Nanobody variants against a Microvirga DUF507 domain-containing protein

The nanobody covered a helical surface of a DUF507 domain-containing protein from Microvirga, where exposed hydrophobic side chains lay among charged and polar ones. All structures and effects on binding were computed, not measured.

Target sequence: MPKQSHPPYRMYSPSLDAMMREVLHTLGDIAFANEVELEKVEESVRDPDLRESIKDKIRTAHQQRRQPYVDLLETLRRQQHRQSFAA

Starting nanobody: QWQLVESGGGLVQAGGSLRLSCTASGFTEDGFLVGWYRQTAGNEREWVAWIYSPRFHLYADSVKGRFTISRDNAKNTVYLQMNSLKPEDTAVYYCAAINVSPDLTDTRPYWGQGTPVTVSS

The two are predicted to dock like this:
Amino acid sequence: MPKQSHPPYRMYSPSLDAMMREVLHTLGDIAFANEVELEKVEESVRDPDLRESIKDKIRTAHQQRRQPYVDLLETLRRQQHRQSFAA
Amino acid sequence: QWQLVESGGGLVQAGGSLRLSCTASGFTEDGFLVGWYRQTAGNEREWVAWIYSPRFHLYADSVKGRFTISRDNAKNTVYLQMNSLKPEDTAVYYCAAINVSPDLTDTRPYWGQGTPVTVSS
């Protein structure tokens, strides 16, 4: 059998890259879904005060939904950076 | 105060190619997910591609192998190279930029005004 399939020091982990891609895709999906919700409210709610109130609630929910993924992305980015320099 | 400017749209025959550009100040290597959505006659916006860094770029299944997203940081520009175009690719293409940094003073996505692409059969 050949030697170990991985070099002694890898610059990037494939599983770490896969997690990064999933998190990035999720953040894009969250942003797009939020824009769709805001557009629907803009088009369907005529009262300006009510419209802005509903949009503010949507924005608040959006921030809460995205925050864990933003934090995870930063964690993964730092981990990739450290592995990059450890080689 | 970001303003995204798209260009490169037009009319092309099926099987042809187009290159879209999206320019804005502030496209950095960190903190932003930049890419493209498209809106067809059905009024639904569909994600096309994202780039976060030269290593991290993502594509919708419908465009994998045909479209390539890239970034030129010196020009603050993101490109979408569209090859082997099909009539189904006919849409208005919007550039988008999303702040994904943990420093969250502005989480609103930025959108361009759109550049129309028509692919004739």

Residues were numbered sequentially along each chain, not by an antibody scheme. Initially, the binder's CDR2 loop lay over target Asp17, Met20, Arg21 and Leu24, while its framework met target His25, Gly28 and Phe32. CDR3 reached from target Leu27, Ala31 and Glu35 across to Arg66, Val70 and Leu73. Each candidate was made from and compared with the current lead, the best design up to that point. All mutations were in the binder.

The candidate p.Asn99Tyr/p.Pro102Ser scored far below the starting design. In CDR3, the backbone of Asn99 had hydrogen-bonded to target Arg66, and Pro102 had rested against target Val70 and Glu74. The candidate could not be placed reliably, although losing the rigid proline may have loosened the loop.

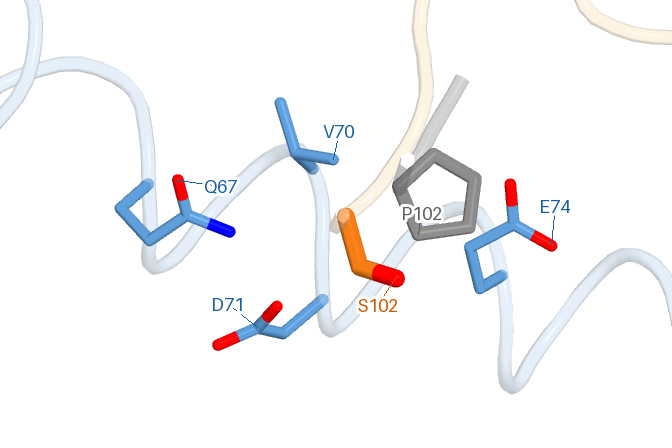
Binder p.Pro102Ser is shown with the old side chain gray, the new one orange, and target Gln67, Val70, Asp71 and Glu74 blue. These views use one predicted model apiece and draw its polar contacts as dashes; the description keeps to bonds found in a majority of the models.

The pair p.Tyr52Phe/p.Ile98Trp was predicted to impair binding severely. CDR2 Tyr52 had touched target Met20, Leu24 and Leu73, and CDR3 Ile98 had met target Ala31. Without a dependable structure, the missing hydroxyl and the bulky indole both remained possible causes.

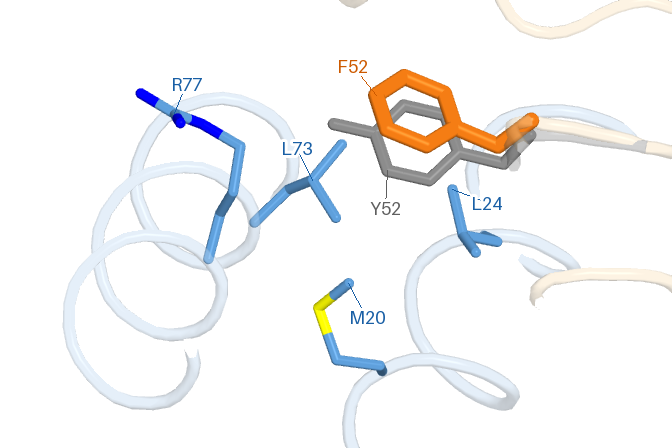
Binder p.Tyr52Phe is overlaid on the earlier pose beside target Met20, Leu24, Leu73 and Arg77.

The mutations p.Arg55Lys/p.Leu104Ser were predicted to improve binding, and this candidate became the current lead. In CDR2, Lys55 kept the salt bridge to target Asp17 and added a backbone hydrogen bond to target Arg21. In CDR3, Ser104 grazed target Arg66, replacing a leucine with no consistent partner. Binder Pro102 gained a backbone hydrogen bond to target Gln67, while framework Tyr37 lost its bond to target Gly28. Neither mutation could be credited alone.

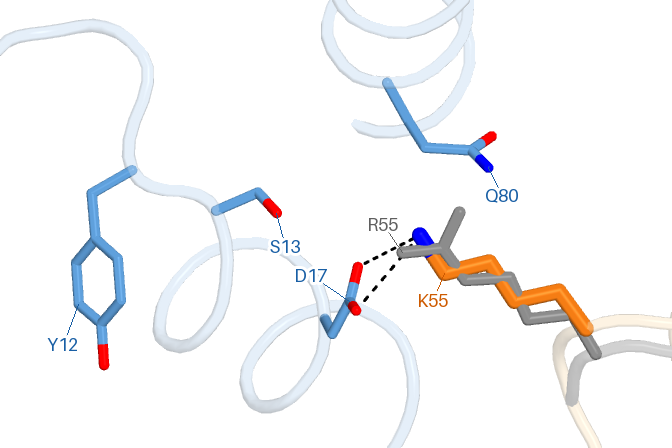
Binder p.Arg55Lys is shown with target Tyr12, Ser13, Asp17 and Gln80.

With p.Leu33Phe/p.Phe56Trp, the complex was predicted to be greatly destabilized. CDR1 Phe33 reached target Leu27 as well as Leu24. CDR2 Trp56 hydrogen-bonded to target Gln80 but gave up the phenylalanine's contacts with target Arg21 and Leu24. The larger rings may have fitted poorly around that leucine.

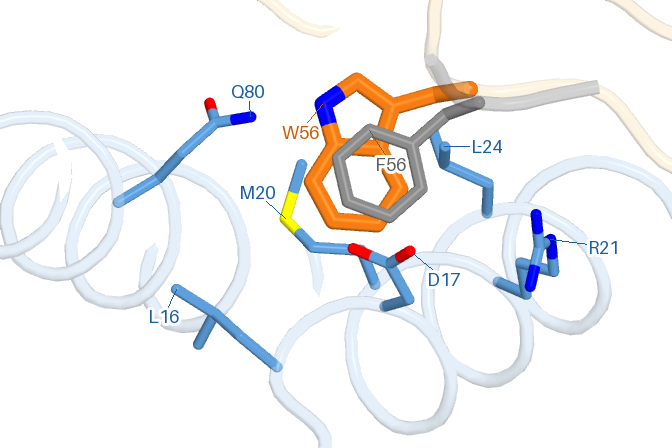
Binder p.Phe56Trp appears among target Asp17, Met20, Arg21, Leu24 and Gln80.

The candidate p.Phe56Asn/p.Thr107Asp scored below the current lead. CDR3 Asp107 formed a salt bridge with target Arg66 and a hydrogen bond with target His62, but Asn56 retained only target Met20 from the phenylalanine's broad footprint. Binder Lys55 also lost its salt bridge to target Asp17, so losses around CDR2 perhaps outweighed the gains.

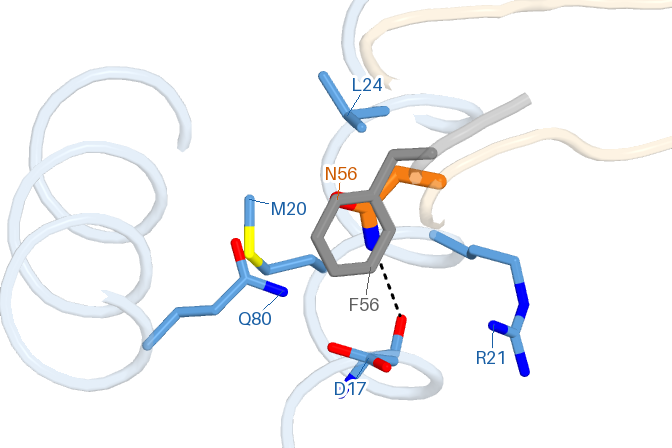
Binder p.Phe56Asn is drawn with target Asp17, Met20, Arg21, Leu24 and Gln80.

The combination p.Lys55Arg/p.Phe56Leu scored about level with the current lead and was not retained. Arg55 lay against target Tyr12 instead of pairing with Asp17. Leu56 held target Asp17, Met20 and Arg21 but released Leu24 and Gln80, suggesting that an aromatic ring was dispensable here.

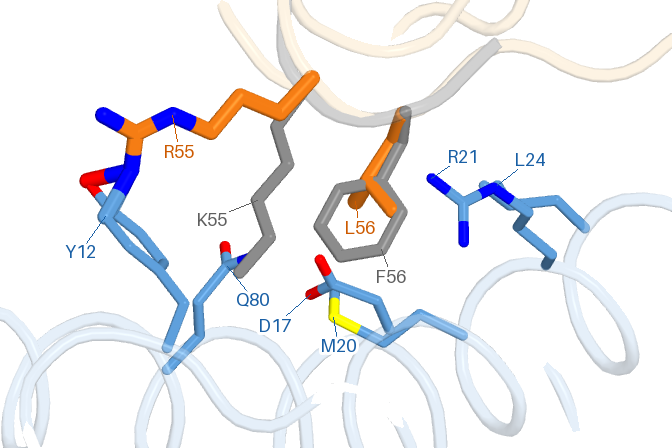
Binder p.Lys55Arg/p.Phe56Leu is shown near target Tyr12, Asp17, Met20 and Arg21.

The pair p.Tyr52Val/p.Asn99Gln was strongly disfavored by the calculation and gave no trustworthy arrangement. In the current lead, Tyr52 spanned target Met20, Leu24, Leu73 and Arg77. Valine was probably too short for that role, and glutamine may have disturbed the loop near target Arg66.

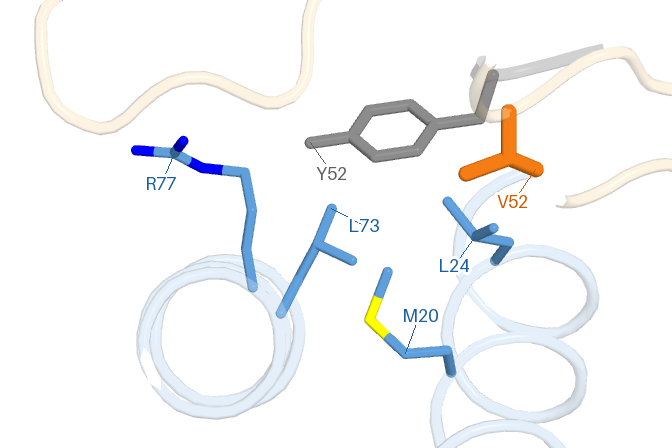
Binder p.Tyr52Val is superimposed on the earlier pose with target Met20, Leu24, Leu73 and Arg77.

The mutations p.Tyr52Leu/p.Thr107Ser were predicted to impair binding greatly. Leu52 kept target Leu24, Leu73 and Arg77 but lost Met20, and binder Phe56 lost target Arg21. Ser107 stayed against target Arg66 and added a hydrogen bond to His62, which apparently could not offset the thinner CDR2 packing.

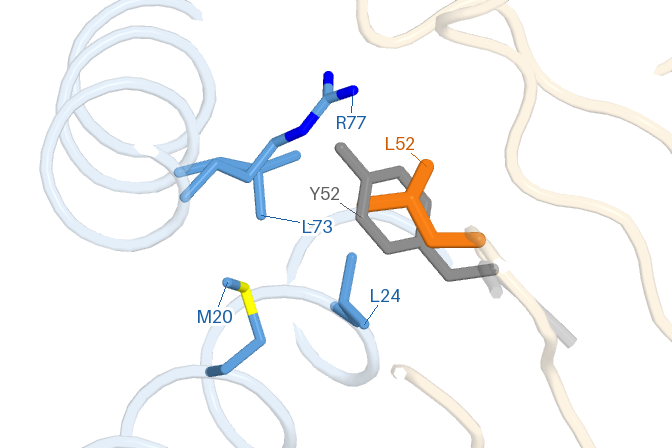
Binder p.Tyr52Leu appears beside target Met20, Leu24, Leu73 and Arg77.

The candidate p.Asn99Trp/p.Pro102His scored far below the current lead. The nanobody sat differently, with Trp99 only brushing target Thr75 and His102 meeting target Asp71. The backbone hydrogen bonds from these positions to target Arg66 and Gln67 were gone, suggesting that the original fit could not accommodate this pair.

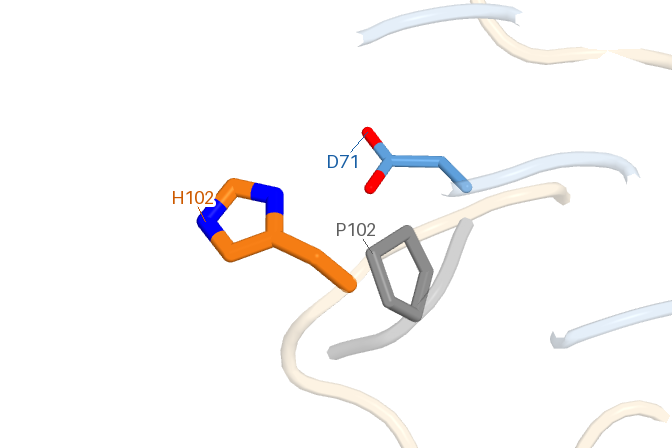
Binder p.Pro102His is shown by target Asp71, with the old binder laid onto the new pose.

For p.Asn99Leu/p.Val100Tyr, the prediction was a large destabilization of the complex. CDR3 Val100 had nestled against target Leu27 and Leu73, a hydrophobic spot where tyrosine may have been too large. The placement was uncertain, however, and replacing Asn99 could equally have been responsible.

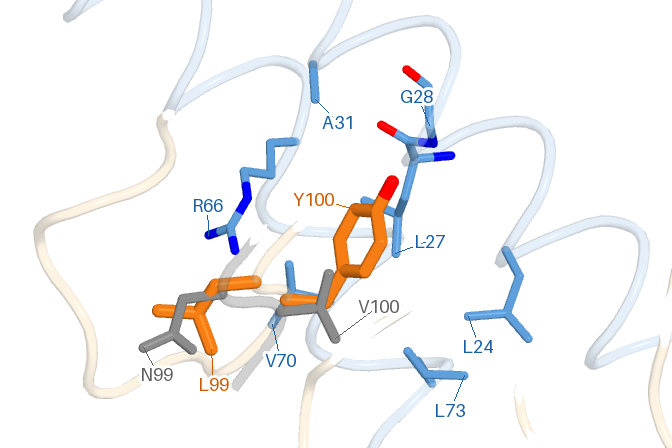
Binder p.Asn99Leu/p.Val100Tyr is drawn with target Leu27, Arg66, Val70 and Leu73.

The combination p.Asn99Glu/p.Thr107Gln was heavily disfavored by the calculation. Both original residues had contacted target Arg66. Although glutamate can pair with arginine, no reliable complex emerged, so a complementary charge seemed insufficient.

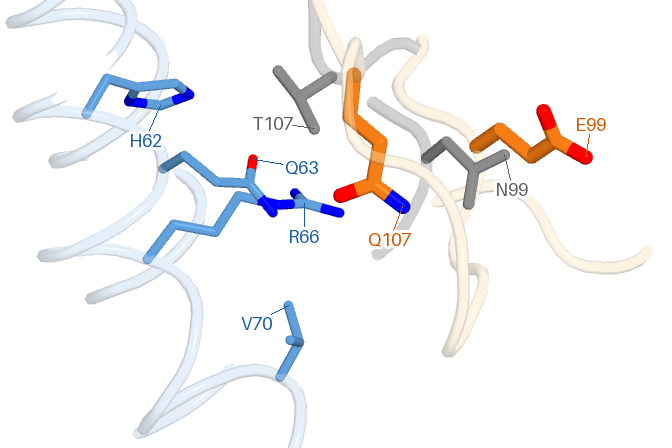
Binder p.Asn99Glu/p.Thr107Gln is overlaid on the earlier pose near target His62, Gln63, Arg66 and Val70.

The pair p.Tyr52Arg/p.Leu58Tyr scored far below the current lead, and its position on the target was unresolved. CDR2 Leu58 had lain against target Arg21, Leu24 and His25. Tyrosine may have crowded that site, while Arg52 would have brought positive charge to a largely hydrophobic patch beside target Arg77.

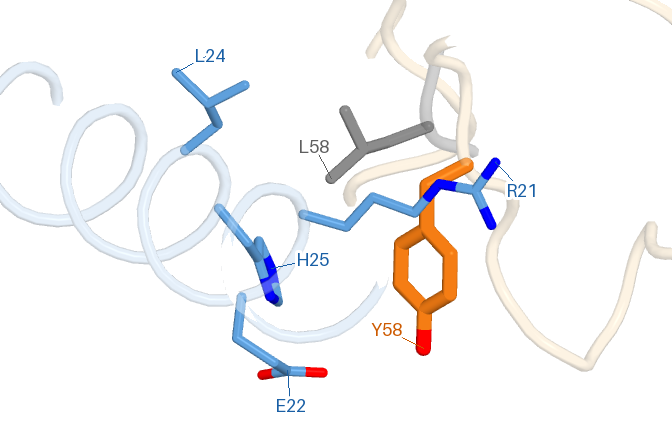
Binder p.Leu58Tyr appears with target Arg21, Glu22, Leu24 and His25.

The mutations p.Leu33Lys/p.Asn99Ser were predicted to impair binding sharply. Leu33 had touched target Leu24, where burying a lysine would probably be costly, and serine may have altered the loop at target Arg66. The model was too uncertain to distinguish these explanations.

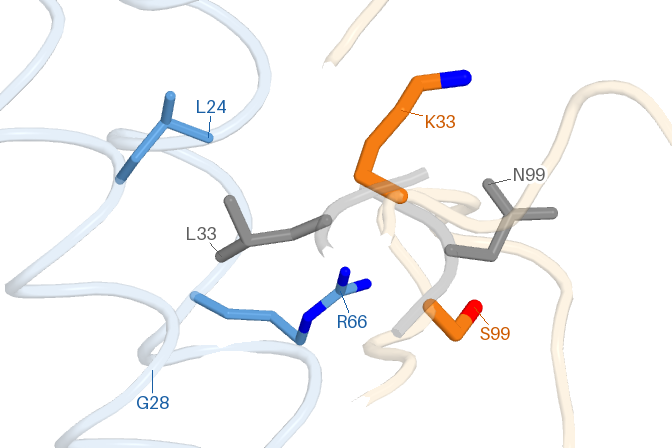
Binder p.Leu33Lys/p.Asn99Ser is shown with target Leu24, Gly28 and Arg66.

The candidate p.Lys55Arg/p.Phe56Asn scored above the current lead and replaced it. Arg55 kept the salt bridge to target Asp17 and hydrogen-bonded to target Gln83 and the backbone of Gln80. Asn56 covered less surface than phenylalanine but touched target Met20 and hydrogen-bonded to Gln80. The earlier Arg55 candidate with Leu56 had only drawn level, so the calculation preferred asparagine in this setting. Because Asn56 had fared worse alongside Lys55 and Asp107, its value probably depended on the surrounding polar network.

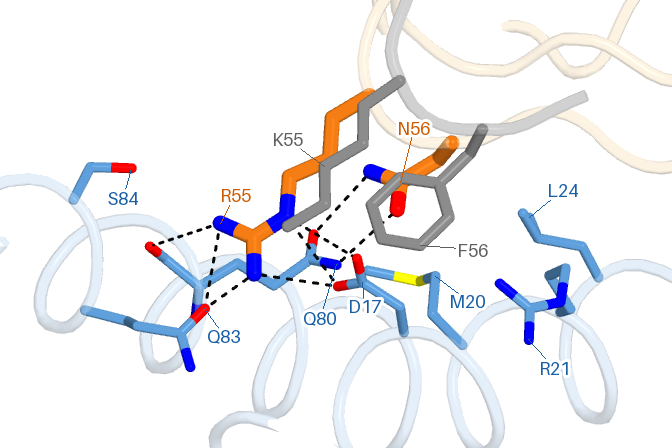
Binder p.Lys55Arg/p.Phe56Asn is drawn among target Asp17, Met20, Gln80 and Gln83.

The combination p.Leu58Gly/p.Pro102Leu was predicted to destabilize the complex greatly. Gly58 gave up contact with target Arg21, Leu24 and His25, although binder Trp50 now met those residues. Leu102 lay against target Val70, Asp71 and Glu74 but lacked the backbone hydrogen bond to Gln67. Binder Arg55 also lost its hydrogen bonds to target Gln80 and Gln83, suggesting a wider disturbance.

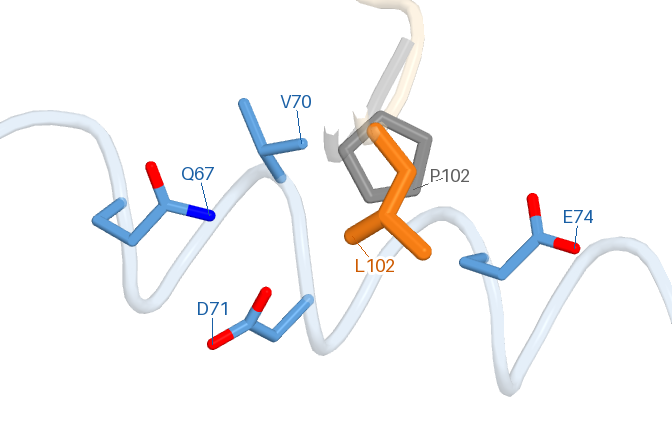
Binder p.Pro102Leu appears beside target Gln67, Val70, Asp71 and Glu74.

The pair p.Asn56Leu/p.Ile98Val was strongly disfavored by the calculation and could not be positioned with confidence. Leucine could not reproduce the asparagine's hydrogen bond to target Gln80, and valine shortened the side chain facing target Ala31. Since Leu56 had been tolerated earlier, these contacts did not explain so large a drop.

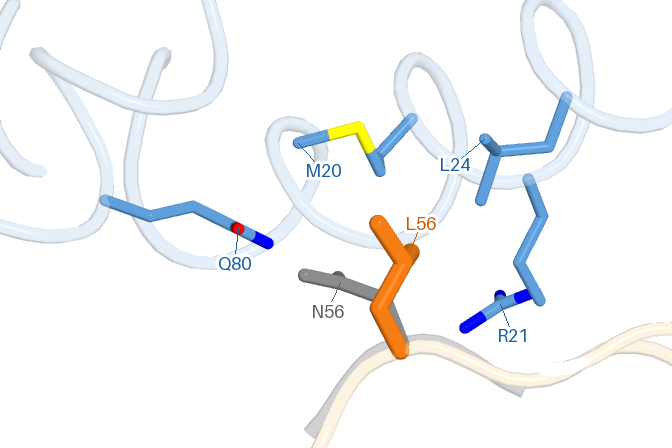
Binder p.Asn56Leu is superimposed on the earlier pose with target Met20, Arg21, Leu24 and Gln80.

The mutations p.Ile98Val/p.Pro109Leu were predicted to stabilize the complex and were carried into the current lead. Val98 still met target Ala31. In CDR3, Leu109 kept the proline's contacts with target Ala31 and Glu35, reached Phe32, and formed a backbone hydrogen bond to Glu35. Unlike proline, leucine has a backbone NH to donate, a plausible source of the gain, although the mutation was not tested alone.

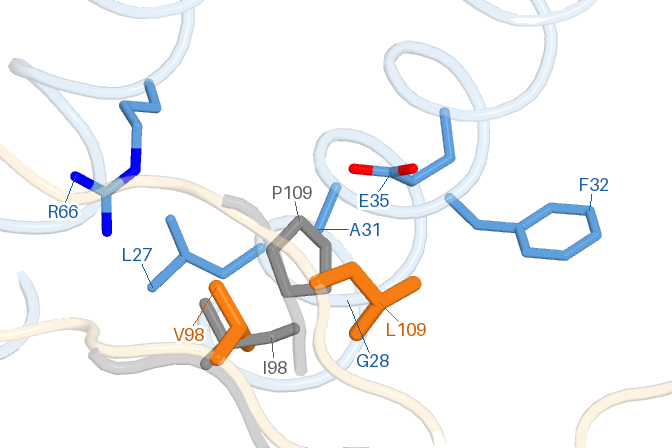
Binder p.Ile98Val/p.Pro109Leu is shown near target Ala31, Phe32 and Glu35.

The candidate p.Ser104Leu/p.Leu109Tyr scored far below the current lead. The backbone of Ser104 had by then formed a hydrogen bond to target Gln63, whereas Leu104 only skimmed target Gln63 and Arg66. Tyr109 still touched target Ala31, Phe32 and Glu35 but lost the backbone bond to Glu35. The larger side chains may have shifted the loop.

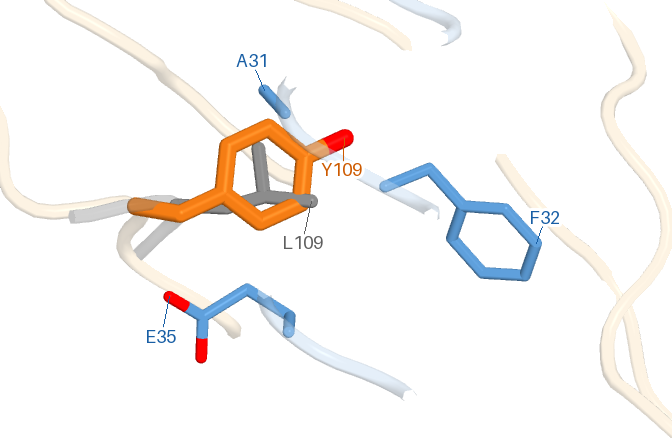
Binder p.Leu109Tyr is drawn with target Ala31, Phe32 and Glu35.

The best design overall carried p.Phe56Asn/p.Ile98Val/p.Leu104Ser/p.Pro109Leu, with position 55 restored to arginine. It scored far above the starting design, and its interface was predicted with confidence.

Final nanobody: QWQLVESGGGLVQAGGSLRLSCTASGFTEDGFLVGWYRQTAGNEREWVAWIYSPRNHLYADSVKGRFTISRDNAKNTVYLQMNSLKPEDTAVYYCAAVNVSPDSTDTRLYWGQGTPVTVSS

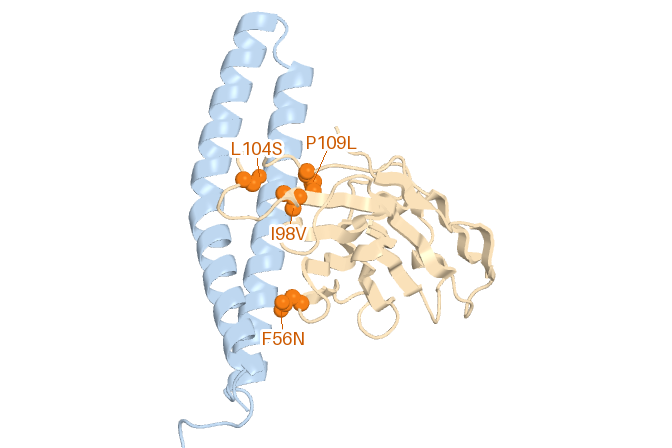
The whole final complex is shown with the target pale blue, the binder pale orange and side chains differing from the start as orange spheres.

The predictions favored a hydrophobic center with polar contacts around it. Binder Leu33, Tyr52, Leu58 and Val100 covered the patch formed by target Leu24, Leu27 and Leu73, while framework Tyr37, Arg45 and Trp111 surrounded target Phe32. At one edge, a long cationic residue beside a small amide, binder Arg55 with Asn56, suited target Asp17, Gln80 and Gln83. Moderately sized aliphatic residues, binder Val98 with Leu109, suited target Ala31, Phe32 and Glu35. The favored CDR3 also offered backbone hydrogen bonds from Asn99, Pro102, Ser104 and Leu109 to target Arg66, Gln67, Gln63 and Glu35, respectively.

The predictions disfavored every candidate that replaced binder Leu33, Tyr52, Leu58, Asn99 or Pro102, or that put a large aromatic residue at 98, 100 or 109. Because mutations came in pairs, these were cautions more than individual requirements. New hydrogen bonds or salt bridges did not by themselves ensure better predicted binding, and the favored candidates adjusted the edges while largely preserving the central packing and the CDR3 backbone contacts.